Biochemist: How does the starting minibinder sit on its target, head decoration protein?

The target sequence: MAEKMLSEKLGEVEYDGLIAGVNPKKRVGPGVIAGPEAETTFVRGTVFAKSAKDGKLHILGTEASGGDTLTADCILIEDVTMKASMDETVAVYLAGCFNPDKLTVKDSYTMTEADKDALRMRDIVLLPVVEM

The starting binder: SEEAEKEAKIELKVKFYAYVFNTDFEDDNPSDKELRKMAKDFVKDNGGLPSFEGEFFKLFKRYFRRLARRRAHRRSQ

The predicted pose of the binder on its target:
Amino acid sequence: MAEKMLSEKLGEVEYDGLIAGVNPKKRVGPGVIAGPEAETTFVRGTVFAKSAKDGKLHILGTEASGGDTLTADCILIEDVTMKASMDETVAVYLAGCFNPDKLTVKDSYTMTEADKDALRMRDIVLLPVVEM
Amino acid sequence: SEEAEKEAKIELKVKFYAYVFNTDFEDDNPSDKELRKMAKDFVKDNGGLPSFEGEFFKLFKRYFRRLARRRAHRRSQ
Repeated sequence: MAEKMLSEKLGEVEYDGLIAGVNPKKRVGPGVIAGPEAETTFVRGTVFAKSAKDGKLHILGTEASGGDTLTADCILIEDVTMKASMDETVAVYLAGCFNPDKLTVKDSYTMTEADKDALRMRDIVLLPVVEM
Repeated sequence: SEEAEKEAKIELKVKFYAYVFNTDFEDDNPSDKELRKMAKDFVKDNGGLPSFEGEFFKLFKRYFRRLARRRAHRRSQ
């Protein structure tokens, strides 16, 4: 069957690309994603911000409310589909070296320097693919 | 309980990622038989329930698929 040859060509150009380097070493741990308003799929490489009020994770770019503060915190390891209003505990990267071009944040949001600084303080380093 | 089982599975997933990220696998394309043995051994060695083996087979399979793609990309550079 021709699937082998097609897979070989696709594999040649297809790779995840999320991990950009070997340092800092990847650390993993659990994180609790706050239940979304509607069924939502978060993809691998989604950046989460942590609530100062309850410690739950929200996709980076979510507006804080009620005196809360959301600080960029961690990165999702594997896709998860969440039911409306149901929190889920997931595995996240707590540290590592990542390609910012492969990260996902809230639609229409652009990571700020403060976001990048917060991630760096947690040993989450962003290494751009674009030559500088 | 159902809650205790869910928490045990998450704990095992965190251990899984720590394991594969810190292991230098020579073979990046194990057979399904090999992957099922890896999953069985991993779940057993880390105190997981035998019922978790199917899910960890899928996790190992996904990891190696990504590893193989990453290595193939490096070779094409």

Structural biologist: Every structure and outcome here is a computed prediction, not a measurement. Binder helix 1 lies across the target's strands, with Ile10 on target Thr89, Val14 on target Val28, Gly29 and Pro30, Tyr17 on target Val28, Ile77, Glu78 and Ala91, and Phe21 on target Lys26, Val28 and Tyr93. From helix 3, Arg62 and Arg66 form salt bridges with target Glu78, while Arg69 and His73 rest on Tyr15 in a target loop.

Biochemist: Call the best design so far the baseline. Is V14F/R62K worth making?

Structural biologist: Probably not; binding is predicted to fall sharply. No reliable pose emerges. Phenylalanine may be too bulky for binder Val14's place on the strand, and lysine may pair less well with target Glu78, but this trial cannot separate them.

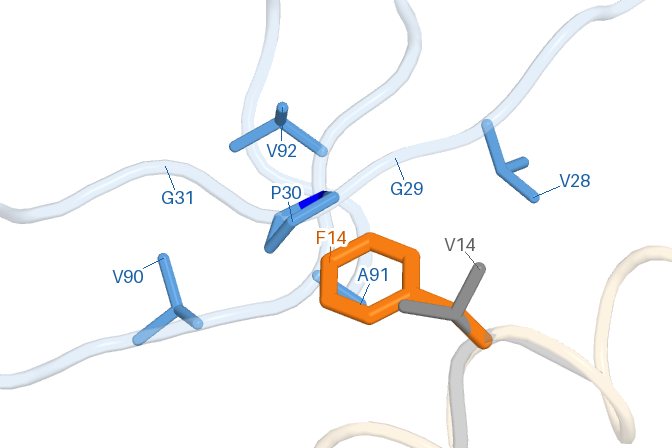
V14F laid onto the earlier pose near target Val28, Gly29 and Pro30, with the old side chain gray, the new orange and target residues blue. Here and below, any dashes link polar atoms that lie close in one sampled model; a bond that most other predictions lack is treated as absent in the text.

Biochemist: Is F16W/R69A tolerated without loss of affinity?

Structural biologist: No, predicted affinity drops. Binder Phe16 has no lasting target contact, whereas Arg69 leans on target Tyr15. The variant's placement is uncertain, so neither mutation can be singled out.

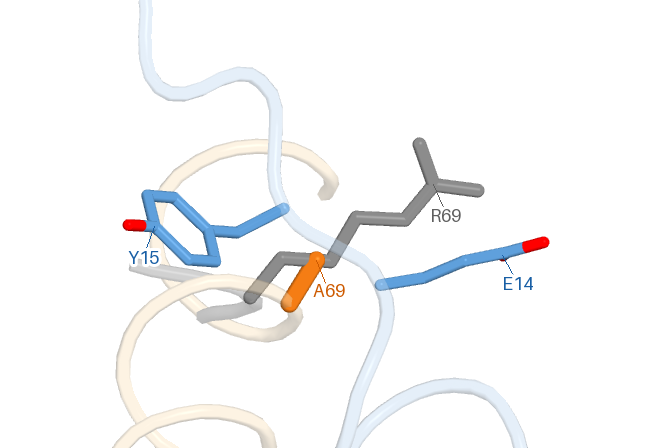
R69A laid onto the earlier pose, beside target Glu14 and Tyr15.

Biochemist: Does K6R/R66N make the binder stickier?

Structural biologist: No, it is modelled as about equally sticky, and the baseline stays. Binder position 6 loses its salt bridge to target Glu88, and position 66 lets go of target Arg44 and Glu78. The pose shifts, perhaps compensating: binder Lys13 now pairs with target Glu78, and binder Ile10 reaches target Val90.

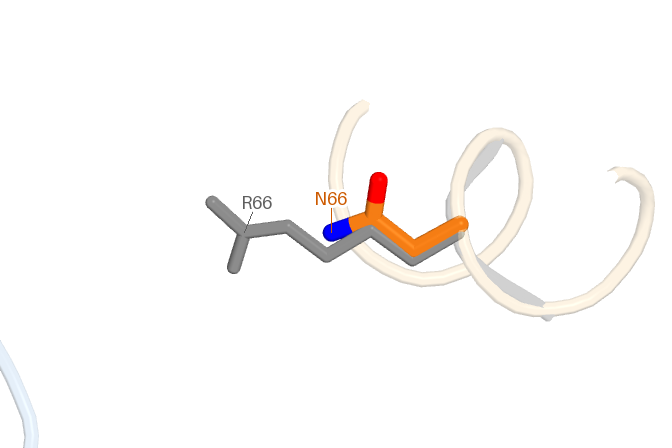
R66N, with the old binder laid onto the new pose and no target residue near enough to draw.

Biochemist: Does H73Y compromise binding relative to the baseline?

Structural biologist: No, it is predicted to match it. Either ring lies against target Tyr15, which may explain the tie. Histidine stays.

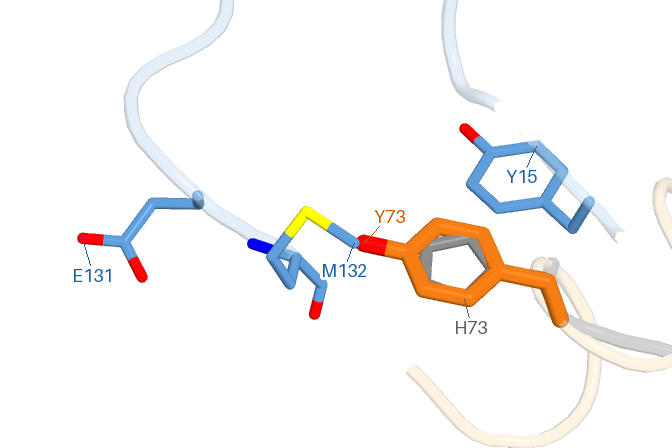
H73Y near target Tyr15, Glu131 and Met132, with the old binder laid onto the new pose.

Biochemist: Summarise what R70E does to binding.

Structural biologist: Greatly enhanced binding is predicted, making this the new baseline. Binder Arg70 only grazes target Tyr15, whereas Glu70 settles against it, despite the like charge of target Asp16 nearby. Besides packing better, glutamate may ease repulsion within the arginine-rich helix 3.

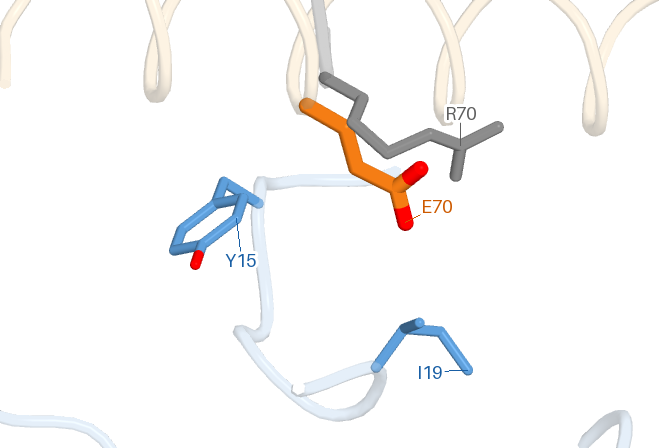
R70E beside target Tyr15 and Ile19.

Biochemist: Would F21Q/R65G be worthwhile?

Structural biologist: Probably not; weaker binding is expected. Binder Gln21 still meets target Lys26 and Tyr93, adding a hydrogen bond to the lysine, but binder positions 21 and 14 both lose target Val28. Position 65 skims target Gly11 and Val13 either way. Lost hydrophobic packing, or glycine loosening the helix, may outweigh new contacts with target Leu10 and Gly11.

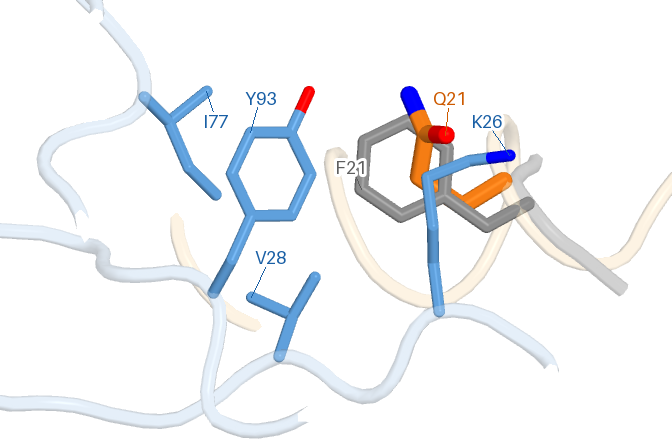
F21Q among target Lys26, Val28, Ile77 and Tyr93.

Biochemist: Can the binder take H73R without losing affinity?

Structural biologist: No, a large loss is predicted. In this baseline, binder His73 hydrogen-bonds to target Tyr15 and Glu131. Arginine still touches the tyrosine but makes neither bond, suggesting that contact alone is not enough.

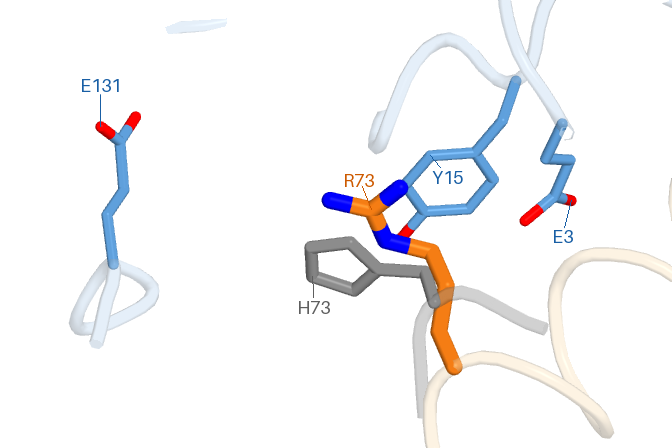
H73R with target Glu3, Tyr15 and Glu131.

Biochemist: Is the binder stickier with R65K/H73V?

Structural biologist: No, it is predicted to be less sticky. Binder Val73 stays against target Tyr15, but its side chain cannot make histidine's hydrogen bonds. That may matter more than position 65 losing its faint touch on target Gly11 and Val13, though neither change is isolated.

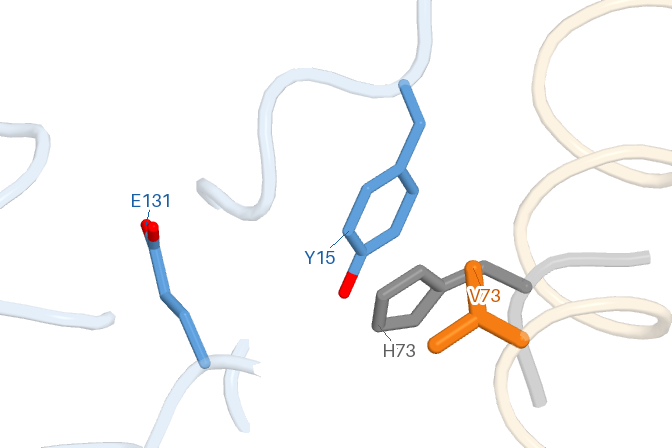
H73V beside target Tyr15 and Glu131.

Biochemist: Does I10D/V14F compromise binding?

Structural biologist: Yes, severely in the prediction, which offers no dependable pose. Binder Ile10 and Val14 normally cover target Thr89 and Val28 through Pro30. Burying a charge or forcing in a ring could each disrupt that fit.

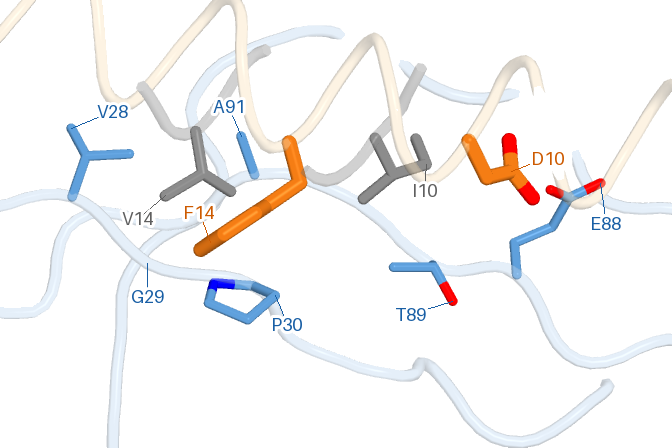
I10D/V14F with target Val28, Gly29, Pro30 and Thr89.

Biochemist: Sum up the binding consequence of Y63H/R69A.

Structural biologist: Binding is predicted to improve, and both mutations join the baseline. Binder position 69 gives up its packing and backbone hydrogen bond with target Val13, and its contact with target Glu14, but keeps target Tyr15. Binder Arg65 now meets target Val13 and bonds to the backbone of target Gly11, while binder His73 loses its bond to target Tyr15. Position 63 has no stable contact before or after. These exchanges don't clearly explain the gain, and R69A fared worse alongside F16W, so the credit belongs to the pair.

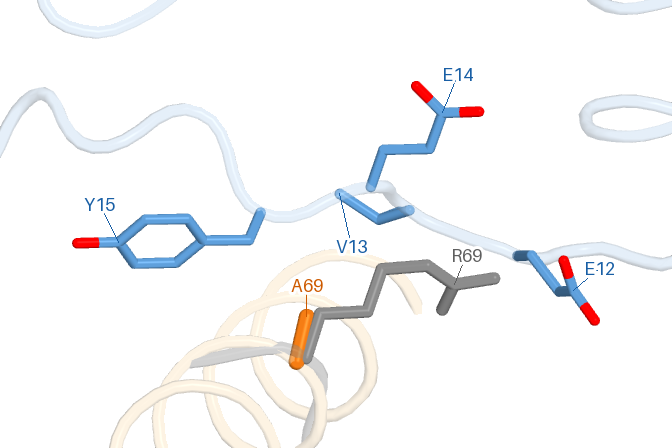
R69A beside target Val13, Glu14 and Tyr15.

Biochemist: What about V14I/R65E: worth it?

Structural biologist: Probably, yes. A gain in binding is predicted, and both carry forward. Binder Ile14 keeps valine's contacts and adds target Ala91, plausibly filling a small gap with its extra carbon. Binder Glu65 retains target Val13 but loses target Gly11. Meanwhile binder Ile10 gains target Val90, and binder Phe21 leaves target Val28. Either mutation could be responsible.

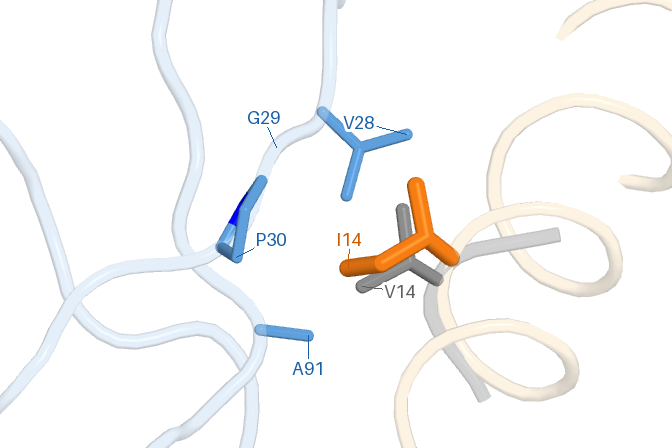
V14I against target Val28, Gly29, Pro30 and Ala91.

Biochemist: Is I10N tolerated with affinity intact?

Structural biologist: No, computed affinity falls. Binder Ile10 covers target Thr89 and Val90, while asparagine scarcely reaches the threonine. That strand seems to prefer a hydrophobic partner.

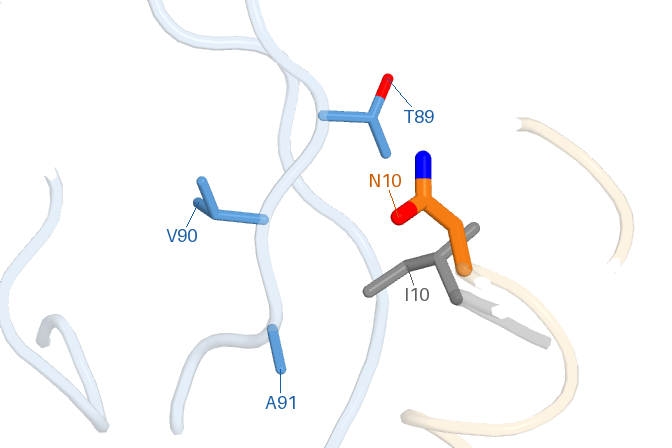
I10N near target Thr89, Val90 and Ala91.

Biochemist: Does R66A make it stickier?

Structural biologist: No, less sticky by prediction. Binder Arg66 lies against target Arg44, despite their like charges, and pairs with target Glu78; alanine merely brushes target Val13. The lost salt bridge may be the cost. K6R/R66N loses it too without penalty, but there binder Lys13 supplies a replacement.

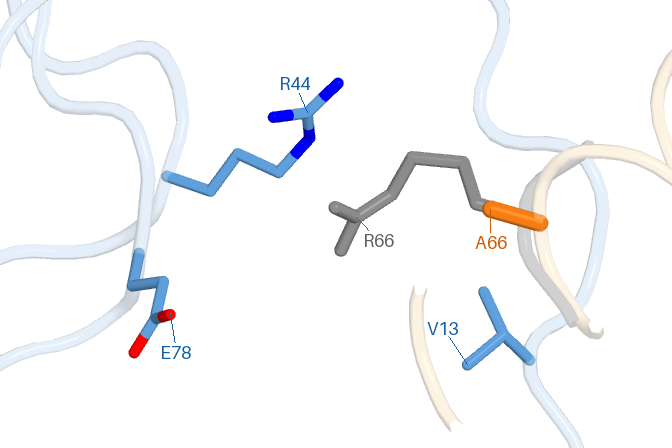
R66A with target Val13, Arg44 and Glu78.

Biochemist: Is binding compromised by F21D?

Structural biologist: Yes, it is predicted to weaken. Binder Phe21 spans target Lys26, Ile77 and Tyr93, and aspartate keeps only the lysine. A short, charged group appears a poor substitute for a ring on this largely hydrophobic patch.

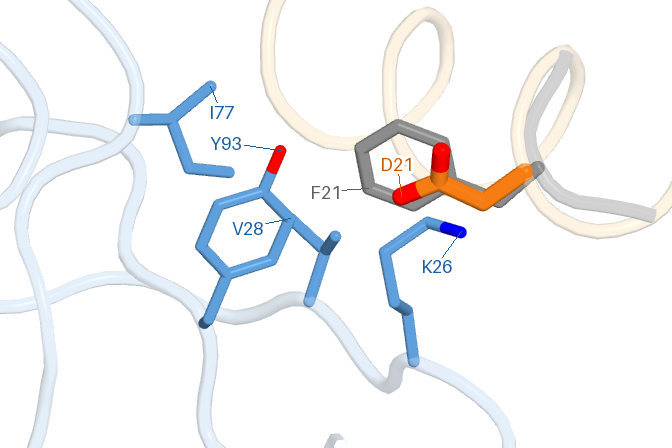
F21D among target Lys26, Val28, Ile77 and Tyr93.

Biochemist: Summarise the effect of I14R/F21L.

Structural biologist: Greatly reduced binding is predicted. Binder Arg14 loses target Val28 and Ala91, and binder Leu21 trades the ring's partners for target Val28. The pose shifts, and binder Ile10 leaves target Val90. Both mutations may unseat helix 1.

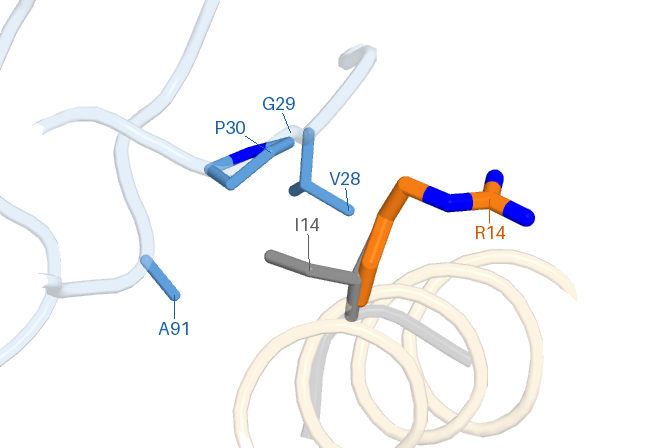
I14R beside target Val28, Gly29, Pro30 and Ala91.

Biochemist: Is I14W/H73I worth a try?

Structural biologist: Probably not; predicted binding falls steeply, with no trustworthy pose. Tryptophan may overfill binder Ile14's site, and isoleucine cannot replace the hydrogen bond from binder His73 to target Glu131.

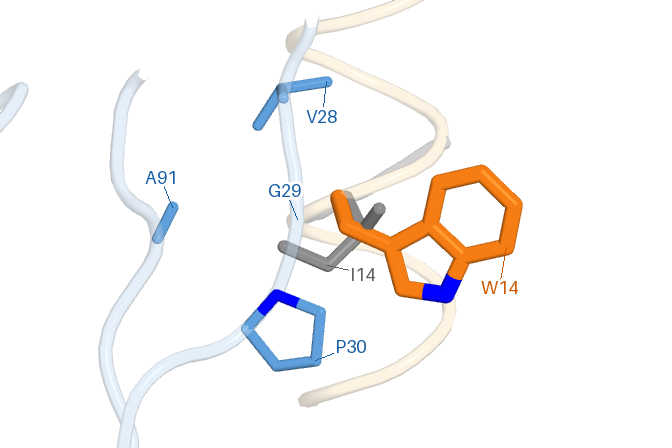
I14W laid onto the earlier pose, near target Val28, Gly29, Pro30 and Ala91.

Biochemist: Does affinity survive Y17F/A18L?

Structural biologist: No, a loss is expected. Binder Phe17 keeps tyrosine's packing and adds target Glu78, while binder Leu18 rests on target Val28, which alanine hardly reaches. Target Ala91 loses binder Ile14 but gains binder Ile10. The contacts give no clear explanation; crowding or the missing hydroxyl could contribute.

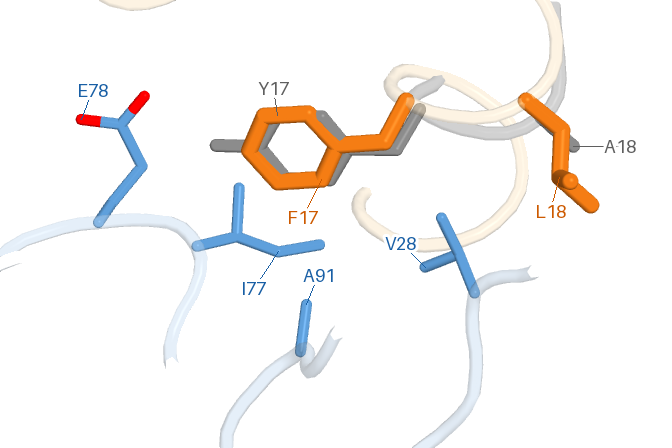
Y17F/A18L with target Val28, Ile77, Glu78 and Ala91.

Biochemist: Would F21D/H73R be stickier?

Structural biologist: No, it is modelled as far less sticky. Binder Asp21 again loses target Ile77 and Tyr93. Binder Arg73 hydrogen-bonds to target Tyr15 instead of Glu131. The drop exceeds that of F21D alone, suggesting that arginine adds its own cost.

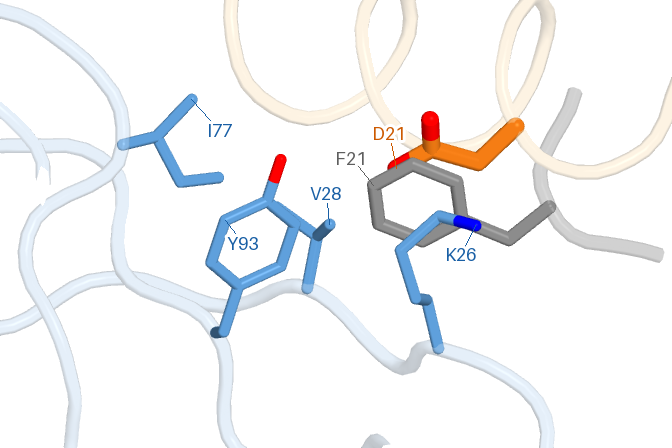
F21D near target Lys26, Val28, Ile77 and Tyr93.

Biochemist: Does I14Y compromise binding against the baseline?

Structural biologist: Yes, the predicted loss is large. Binder Tyr14 keeps target Gly29 and Pro30 but loses target Val28 and Ala91, and binder Ile10 slips off target Val90. This single mutation supports the inference that large side chains fit poorly here.

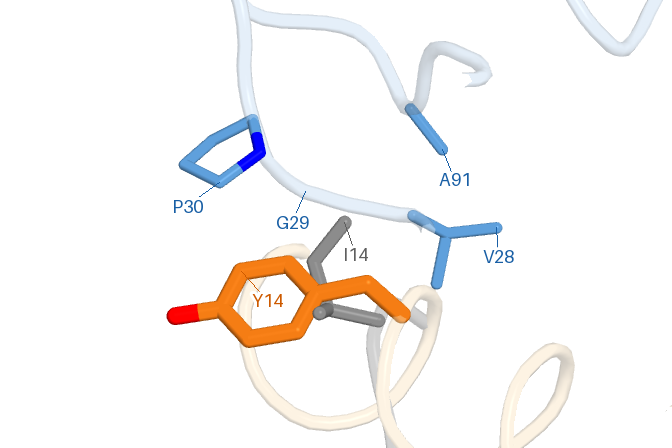
I14Y against target Val28, Gly29, Pro30 and Ala91.

Biochemist: Which design is best overall?

Structural biologist: The one carrying V14I/Y63H/R65E/R69A/R70E. It is predicted to bind far better than the start, with a confidently modelled interface.

Its sequence: SEEAEKEAKIELKIKFYAYVFNTDFEDDNPSDKELRKMAKDFVKDNGGLPSFEGEFFKLFKRHFERLAAERAHRRSQ

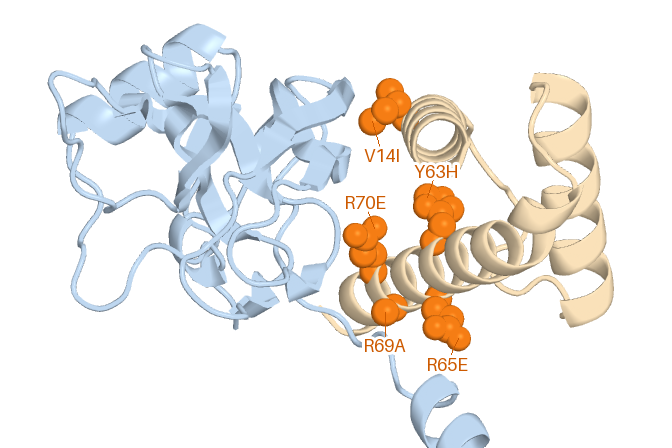
The whole final complex, with the target pale blue, the binder pale orange and side chains that differ from the start as orange spheres.

Biochemist: So what does this target want from a binder?

Structural biologist: On helix 1, the predictions favor a closely fitted hydrophobic stripe: Ile10 on target Thr89 and Val90, a medium branched residue such as Ile14 over target Val28 through Pro30 and Ala91, and the rings of Tyr17 and Phe21 around target Ile77. They disfavor polar replacements at binder positions 10 and 21, and aromatics or arginine at 14.

On helix 3, they favor Arg62 and Arg66 pairing with target Glu78, and Ala69, Glu70 and His73 gathered around target Tyr15, with the histidine also bonding to target Glu131. Glutamate at binder position 70 has the clearest individual support, and arginine is best avoided both there and at 73.